# Fitting a helical minibinder to a LEA type 2 protein

This site on a LEA type 2 family protein from Gammaproteobacteria poses a problem of mixed chemistry. Oily side chains lie among polar and charged groups, and a two-helix binder must cover them while paying for the water it displaces.

Target: MINSHPVEVKLESLEFVKANPFEQRFKLNINIKNSQSKKLYVRTLDYKVLLNGIEISTGEEPIWQDIPAFSTQQFDIVVSTNIWGELKPIVNSIKDTREVNYYFTGNLMTGSLLNQRISYVRHSGTLTPDQLPMKKIQRLQKLAPTLNF

Starting binder: MKTKYEQTRDRLIAAYAAWEDAYDRMYEAAKRGASKEEMAKLMKELAEAVETFSKILVELINLAINS

In silico complex, binder last:
Amino acid sequence: MINSHPVEVKLESLEFVKANPFEQRFKLNINIKNSQSKKLYVRTLDYKVLLNGIEISTGEEPIWQDIPAFSTQQFDIVVSTNIWGELKPIVNSIKDTREVNYYFTGNLMTGSLLNQRISYVRHSGTLTPDQLPMKKIQRLQKLAPTLNF
Amino acid sequence: MKTKYEQTRDRLIAAYAAWEDAYDRMYEAAKRGASKEEMAKLMKELAEAVETFSKILVELINLAINS
């Protein structure tokens, strides 16, 4: 049995808004899940988005909404990012590792007006291409008959 | 054969190369003292390359989220 956190924040998707050499904007689709039997006051979300360990976006978003007990609410956050200083490292990281690891983290400030709490939440995933294992398997198949005789 | 991830990754790498090419052409034109008209055209091409790269990056991140 795995203990779950009573409050979870997940990055569900990104949407392109705009990009030019001076400004890049994306929309983050965030789910906040309240697994408590009490209503959750959500005041702010301090967030970071990293790609292969490279920070591409960070900020603080005022929410000021209540999330009912045992419910999930979706929020859209429009963010600005400066990826130009990190563009080459991002591309090189994808070429070198063949993986894309995203990392979304945030501090969710919750609670009543008199009692505030900070909840640390994170959501991450890895996408690994299948192509390299296939080539290695093909090489082994050519060698395996010779090795197993 | 290529997965959707591998196709999108290859598109991202190509889009980055196109961005570098657009930047280099603009930089070299600036060094030559190219006309305002040529510089405006090159800036538009750079902006388009930036937009293309950014859209593909969003696609790749969404693939990672939904994996």
């Amino acid at each position: 049995m795995i203990n779950s956190h009573p409050v979870e924040v997940k990055l569900e998707s990104l949407e392109f808004v705009k990009a030019n050499p001076f400004e890049q904007r994306f929309k983050l689709n965030i789910n906040i899940k309240n697994s408590q039997s009490k209503k959750l006051y959500v005041r702010t979300l301090d967030y970071k988005v990293l790609l292969n360990g490279i920070e591409i976006s960070t900020g603080e978003e005022p929410i000021w909404q209540d999330i009912p007990a045992f419910s999930t609410q979706q929020f859209d956050i429009v963010v600005s990012t400066n990826i130009w200083g990190e563009l080459k490292p991002i591309v090189n990281s994808i070429k070198d590792t063949r993986e894309v690891n995203y990392y979304f983290t945030g501090n969710l400030m919750t609670g009543s007006l008199l009692n505030q709490r900070i909840s640390y939440v994170r959501h991450s995933g890895t996408l690994t291409p299948d192509q390299l294992p296939m080539k290695k398997i093909q090489r082994l198949q050519k060698l395996a008959p010779t090795l197993n005789f | 054969m290529k997965t959707k991830y591998e196709q999108t990754r290859d598109r991202l790498i190509a889009a980055y190369a196109a961005w570098e090419d657009a930047y280099d052409r603009m930089y070299e034109a600036a060094k030559r003292g190219a006309s305002k008209e040529e510089m405006a055209k090159l800036m538009k091409e750079l902006a388009e390359a930036v937009e293309t790269f950014s859209k593909i990056l969003v696609e790749l991140i969404n693939l990672a989220i939904n994996s």

None of these binders has been made or assayed; structures and outcomes alike are computed. Each mutant is built on the best design so far and compared with it.

## Helix 2 against the target's strands and loop

What happens to binding in the E51A mutant?

Prediction: It likely stays put. Binder Glu51 rests against target Phe16, whereas alanine only grazes Phe16 and Ala19. The long side chain seems dispensable, and the starting design stays.

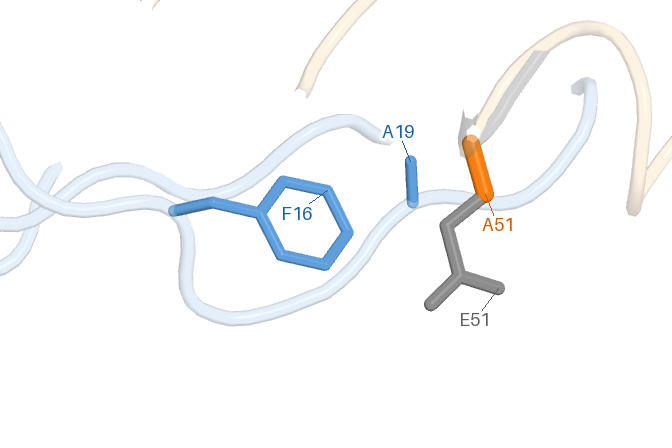
E51A near target Phe16 and Ala19, with the old side chain gray, the new one orange and target residues blue. Throughout, dashed lines are the polar contacts of just the one model drawn; the text counts only contacts that most of the models share.

If the binder carried S54I, would its binding get stronger?

Prediction: Yes, it is expected to strengthen. Serine touches target Phe16 and Phe26; isoleucine keeps both and reaches Ala19 and Gln24. A larger nonpolar group probably fills this aromatic patch better. The swap is kept.

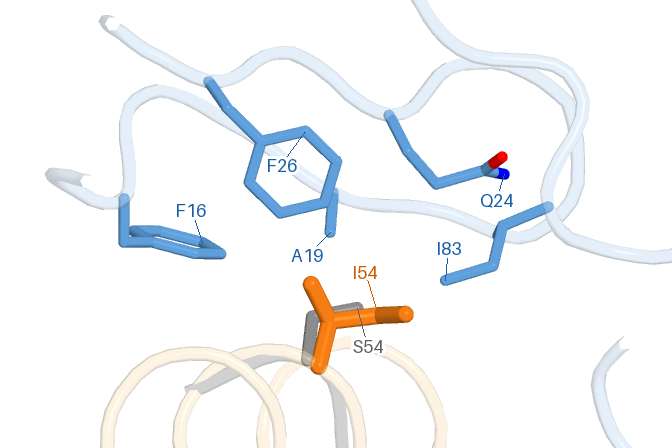
S54I among target Phe16, Ala19, Gln24, Phe26 and Ile83.

Does I54D improve binding, or is it a liability?

Prediction: It's a liability. Aspartate hydrogen-bonds to target Gln24 and meets Trp84, but loses Phe26. The bond probably cannot repay the cost of burying a charge among oily groups. Ile54 stays in the binder.

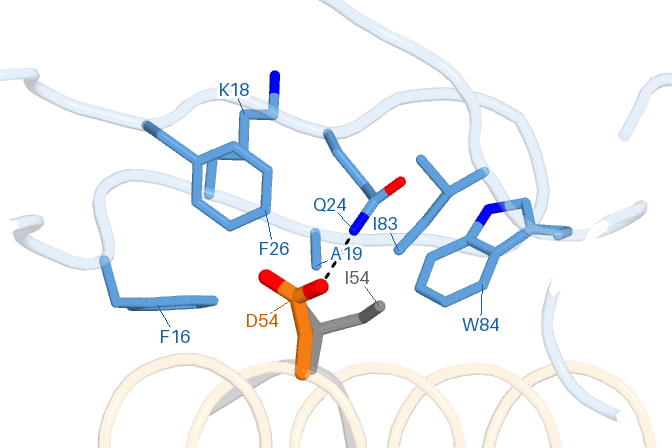
I54D with target Phe16, Gln24, Phe26 and Trp84.

Does A47T reduce how well the binder holds on?

Prediction: No, the modelled hold becomes firmer. Alanine scarcely reaches target Pro21 and Phe149, while threonine settles against Asn20 and Pro21. A small polar group may suit this partly polar spot. The swap carries forward.

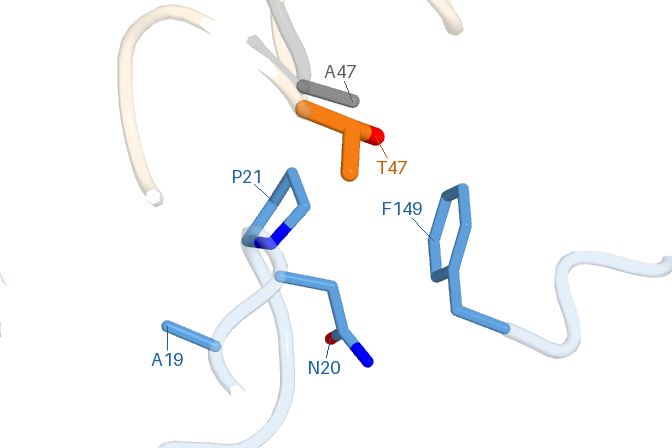
A47T beside target Ala19, Asn20, Pro21 and Phe149.

What happens to binding with N62L?

Prediction: It likely goes down. Binder Asn62 hydrogen-bonds to the backbone of target Leu14. Leucine touches Ser13 and Leu14, but its side chain cannot make that bond, which probably explains the loss. Asparagine stays.

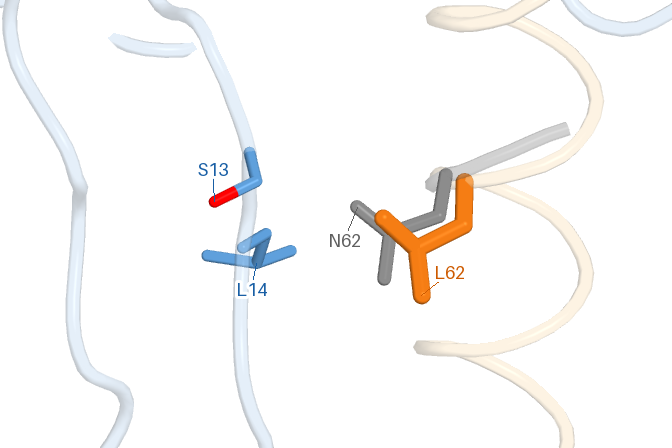
N62L beside target Ser13 and Leu14.

Would E51W make binding stronger?

Prediction: No, it is expected to weaken instead. Tryptophan keeps glutamate's contact with target Phe16 and adds Lys18. Since alanine is tolerated here, awkward bulk is a likelier cause than lost charge. The swap is dropped.

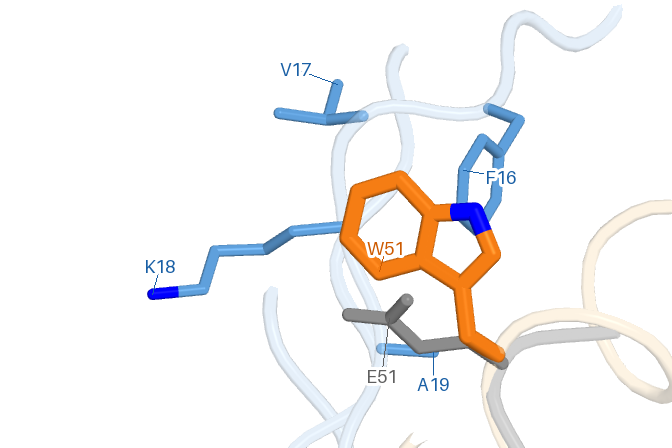
E51W near target Phe16, Val17, Lys18 and Ala19.

## Across both binder helices

Is I13E + V58F an improvement or a liability?

Prediction: It's a severe liability. On helix 1, binder residue 13 still meets target Lys95; on helix 2, residue 58 still meets target Leu14, Glu15, Phe16 and Phe26. Yet the binder shifts. The larger ring may crowd the strands, though the two swaps' effects cannot be separated. Neither is kept.

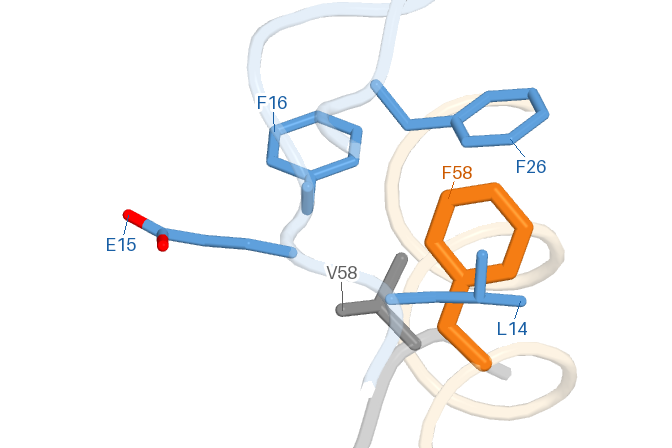
V58F against target Leu14, Glu15, Phe16 and Phe26.

Does M26Y loosen the binder's hold?

Prediction: No, the computed hold becomes firmer. Met26, on binder helix 1, touches target Leu140, while tyrosine has no lasting target partner. The contacts do not explain the gain. This mutant becomes the best design so far.

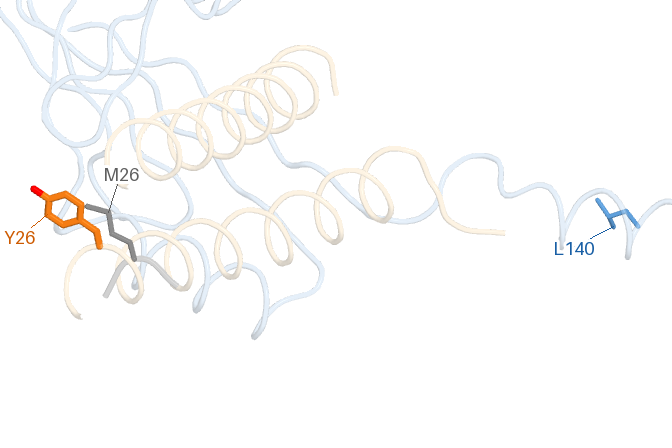
M26Y near target Leu140.

What happens to binding in the V50K mutant?

Prediction: It likely drops sharply. Val50, on binder helix 2, nestles against target Asn20, Pro21 and Trp84. With lysine, no reliable bound arrangement emerges, perhaps because a long, charged chain cannot fit there. Valine stays.

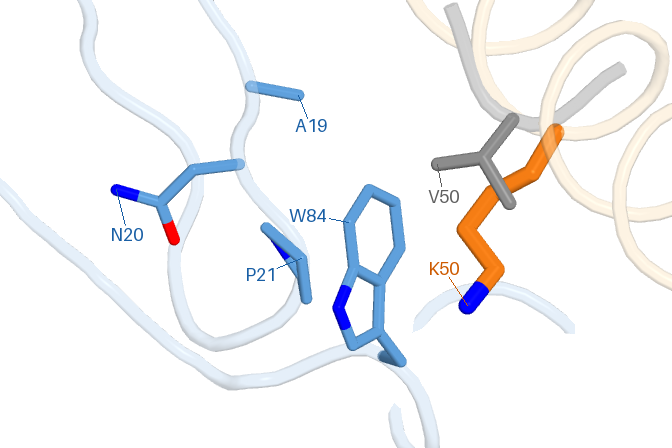
V50K with target Ala19, Asn20, Pro21 and Trp84.

If the binder carried V58N + A64N, would it bind more strongly?

Prediction: No, binding would likely weaken greatly. On helix 2, Asn58 loses valine's contact with target Glu15 but hydrogen-bonds to the Leu14 backbone. Binder Asn64 bonds to target Tyr102, which alanine simply touches. The binder shifts, rearranging helix 1's contacts. Burying polar amides may cost more than their bonds return, but neither swap is isolated. Both are dropped.

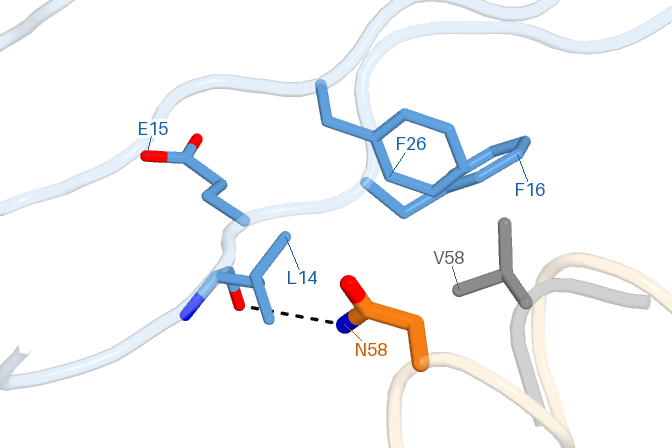
V58N against target Leu14, Glu15, Phe16 and Phe26.

Does T3I + L63Y help binding, or is it a liability?

Prediction: It's a liability. Binder position 3, in the opening loop, and position 63, on helix 2, lack persistent target contacts before and after. Binder Glu51 loses target Ala19, but the cause remains unclear. The pair is set aside.

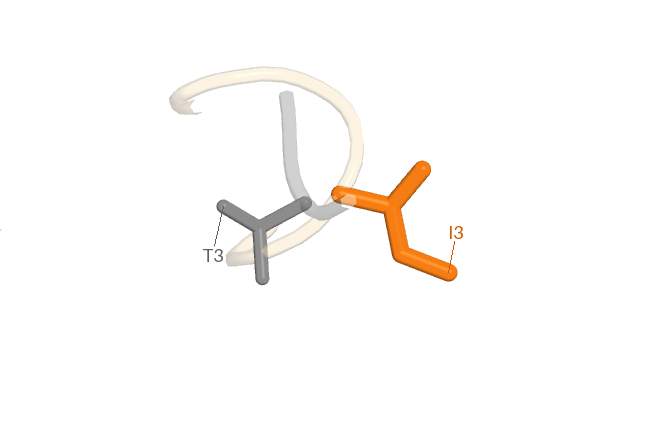
T3I, with no target residue close enough to draw.

## Around the target's Phe16 to Pro21 stretch

Does V50S reduce the binder's hold?

Prediction: No, the modelled hold is about the same. Serine keeps target Asn20 but gives up Pro21 and Trp84, while binder Met43 picks up target Pro21 and Phe22. Alongside the lysine mutant, this suggests that being small and uncharged matters more here than being oily. Valine is retained.

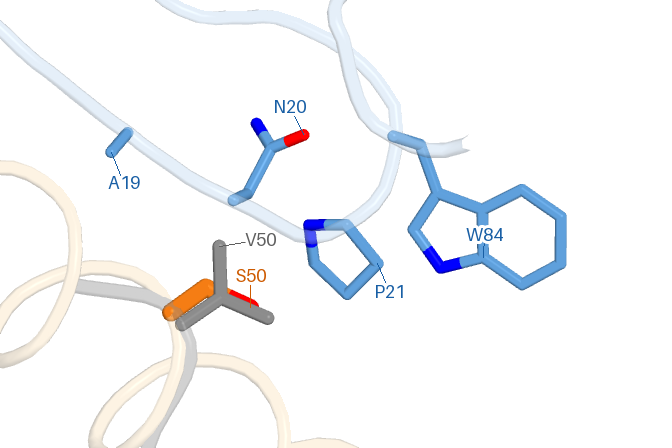
V50S beside target Ala19, Asn20, Pro21 and Trp84.

What happens to binding with T47D?

Prediction: It likely stays put. Threonine lies against target Asn20, whereas aspartate only brushes Asn20 and Pro21. Threonine's advantage over alanine may therefore owe more to polarity than to close packing. Threonine stays.

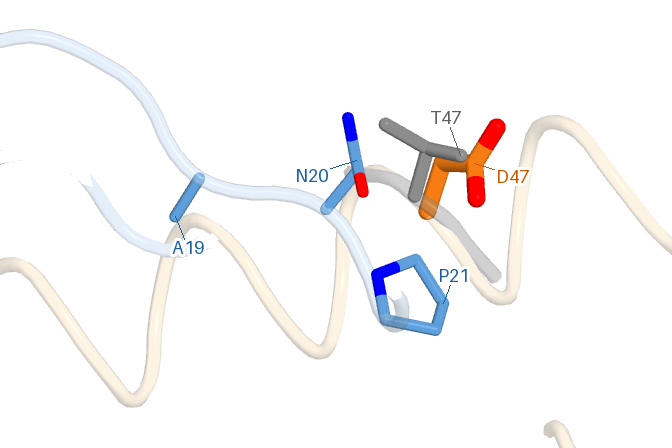
T47D beside target Ala19, Asn20 and Pro21.

Would E51A strengthen binding in the best design so far?

Prediction: No, it is expected to stay about the same. Glutamate now leans on target Ala19, and alanine again just skims Phe16 and Ala19. This contact appears to contribute little, and the swap is not kept.

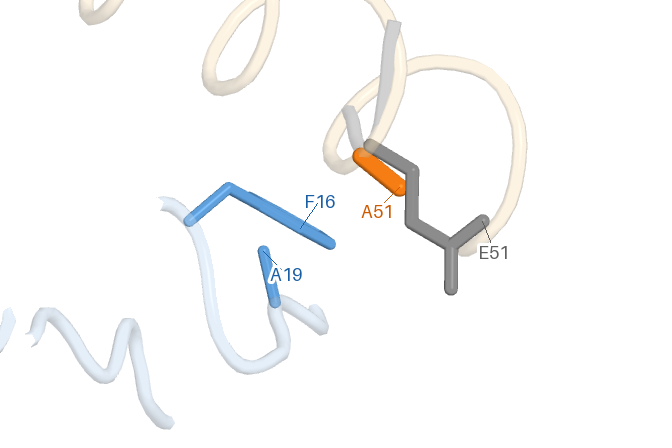
E51A near target Phe16 and Ala19.

## Along the helices and their margins

Does W19T + A30K improve binding, or is it a liability?

Prediction: It greatly improves computed binding. On binder helix 1, Trp19 touches target Trp84 and Leu87, while threonine keeps only Trp84. Position 30 has no stable target contact either way. Helix 2 gains contacts: binder Met43, Leu46 and Leu57 meet target Phe22, Trp84 and Ile90, respectively. Removing bulk may let the binder settle closer, but neither swap can be credited alone. Both carry forward.

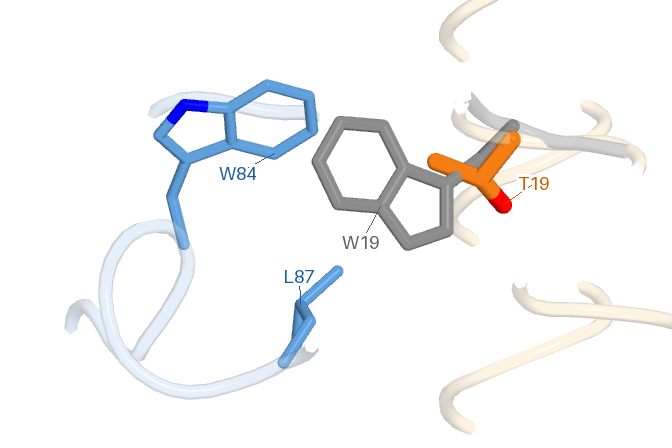
W19T beside target Trp84 and Leu87.

Does I61L weaken the binder's hold?

Prediction: No, the modelled hold is essentially unaffected. On helix 2, leucine keeps isoleucine's contacts with target Leu14 and Leu51 but loses Ile56. This oily patch seems to accept either shape. Isoleucine stays.

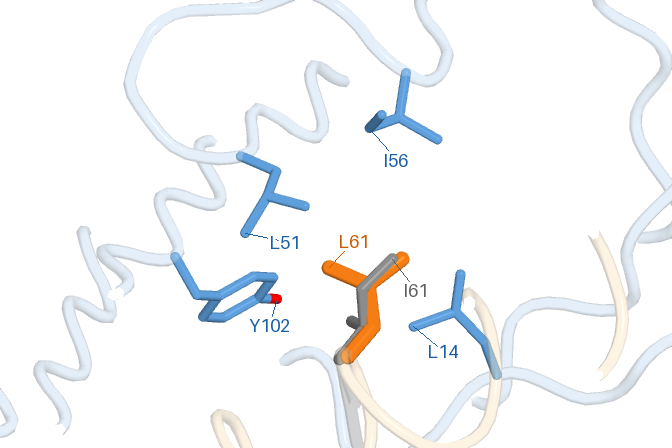
I61L among target Leu14, Leu51, Ile56 and Tyr102.

What happens to binding in the A14E + K41R mutant?

Prediction: It likely stays put. Binder positions 14, on helix 1, and 41, on helix 2, make no sustained target contact in either form, which fits the neutral result. Neither swap is kept.

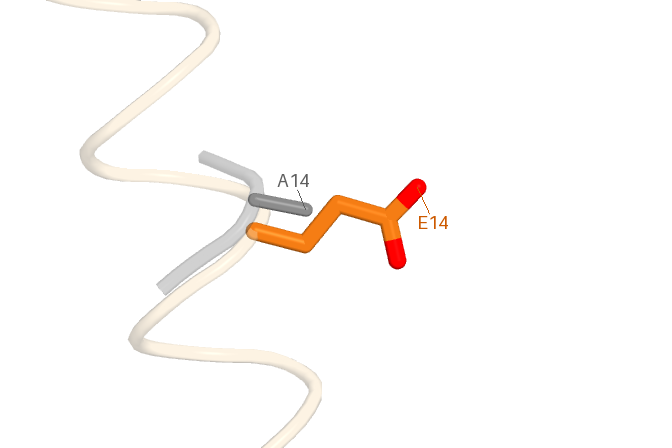
A14E, with no target residue close enough to draw.

## The whole interface

The best design overall carries W19T + M26Y + A30K + A47T + S54I and is predicted to bind far better than the start.

Final binder: MKTKYEQTRDRLIAAYAATEDAYDRYYEAKKRGASKEEMAKLMKELTEAVETFIKILVELINLAINS

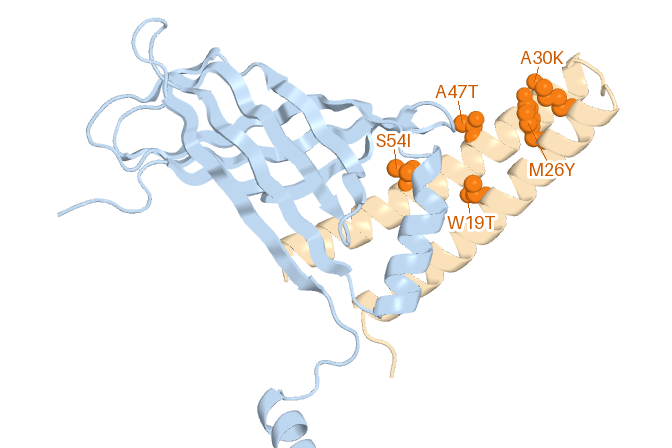
The final complex, with the target pale blue, the binder pale orange and side chains that differ from the start as orange spheres.

The predictions favor a nonpolar stripe on binder helix 2: isoleucine at 54 and valine at 58 over target Phe16 and Phe26, and isoleucine or leucine at 61 against target Leu14 and Leu51. Polar residues flank it, with binder Asn62 bonding to the target's Leu14 backbone and threonine or aspartate at 47 near target Asn20. Position 50 suits a small, uncharged side chain.

On helix 1, binder Tyr16 lies against target Leu87, Lys88 and Val91, though no mutant tests it. The predictions favor binder Thr19 and Lys30 as a pair, and Tyr26 for reasons the contacts leave open.

They disfavor aspartate at binder position 54, lysine at 50, tryptophan at 51 and leucine at 62, along with T3I + L63Y and both double mutants that replace Val58. New hydrogen bonds within the nonpolar stripe appear to be a poor trade for well-fitted oily side chains.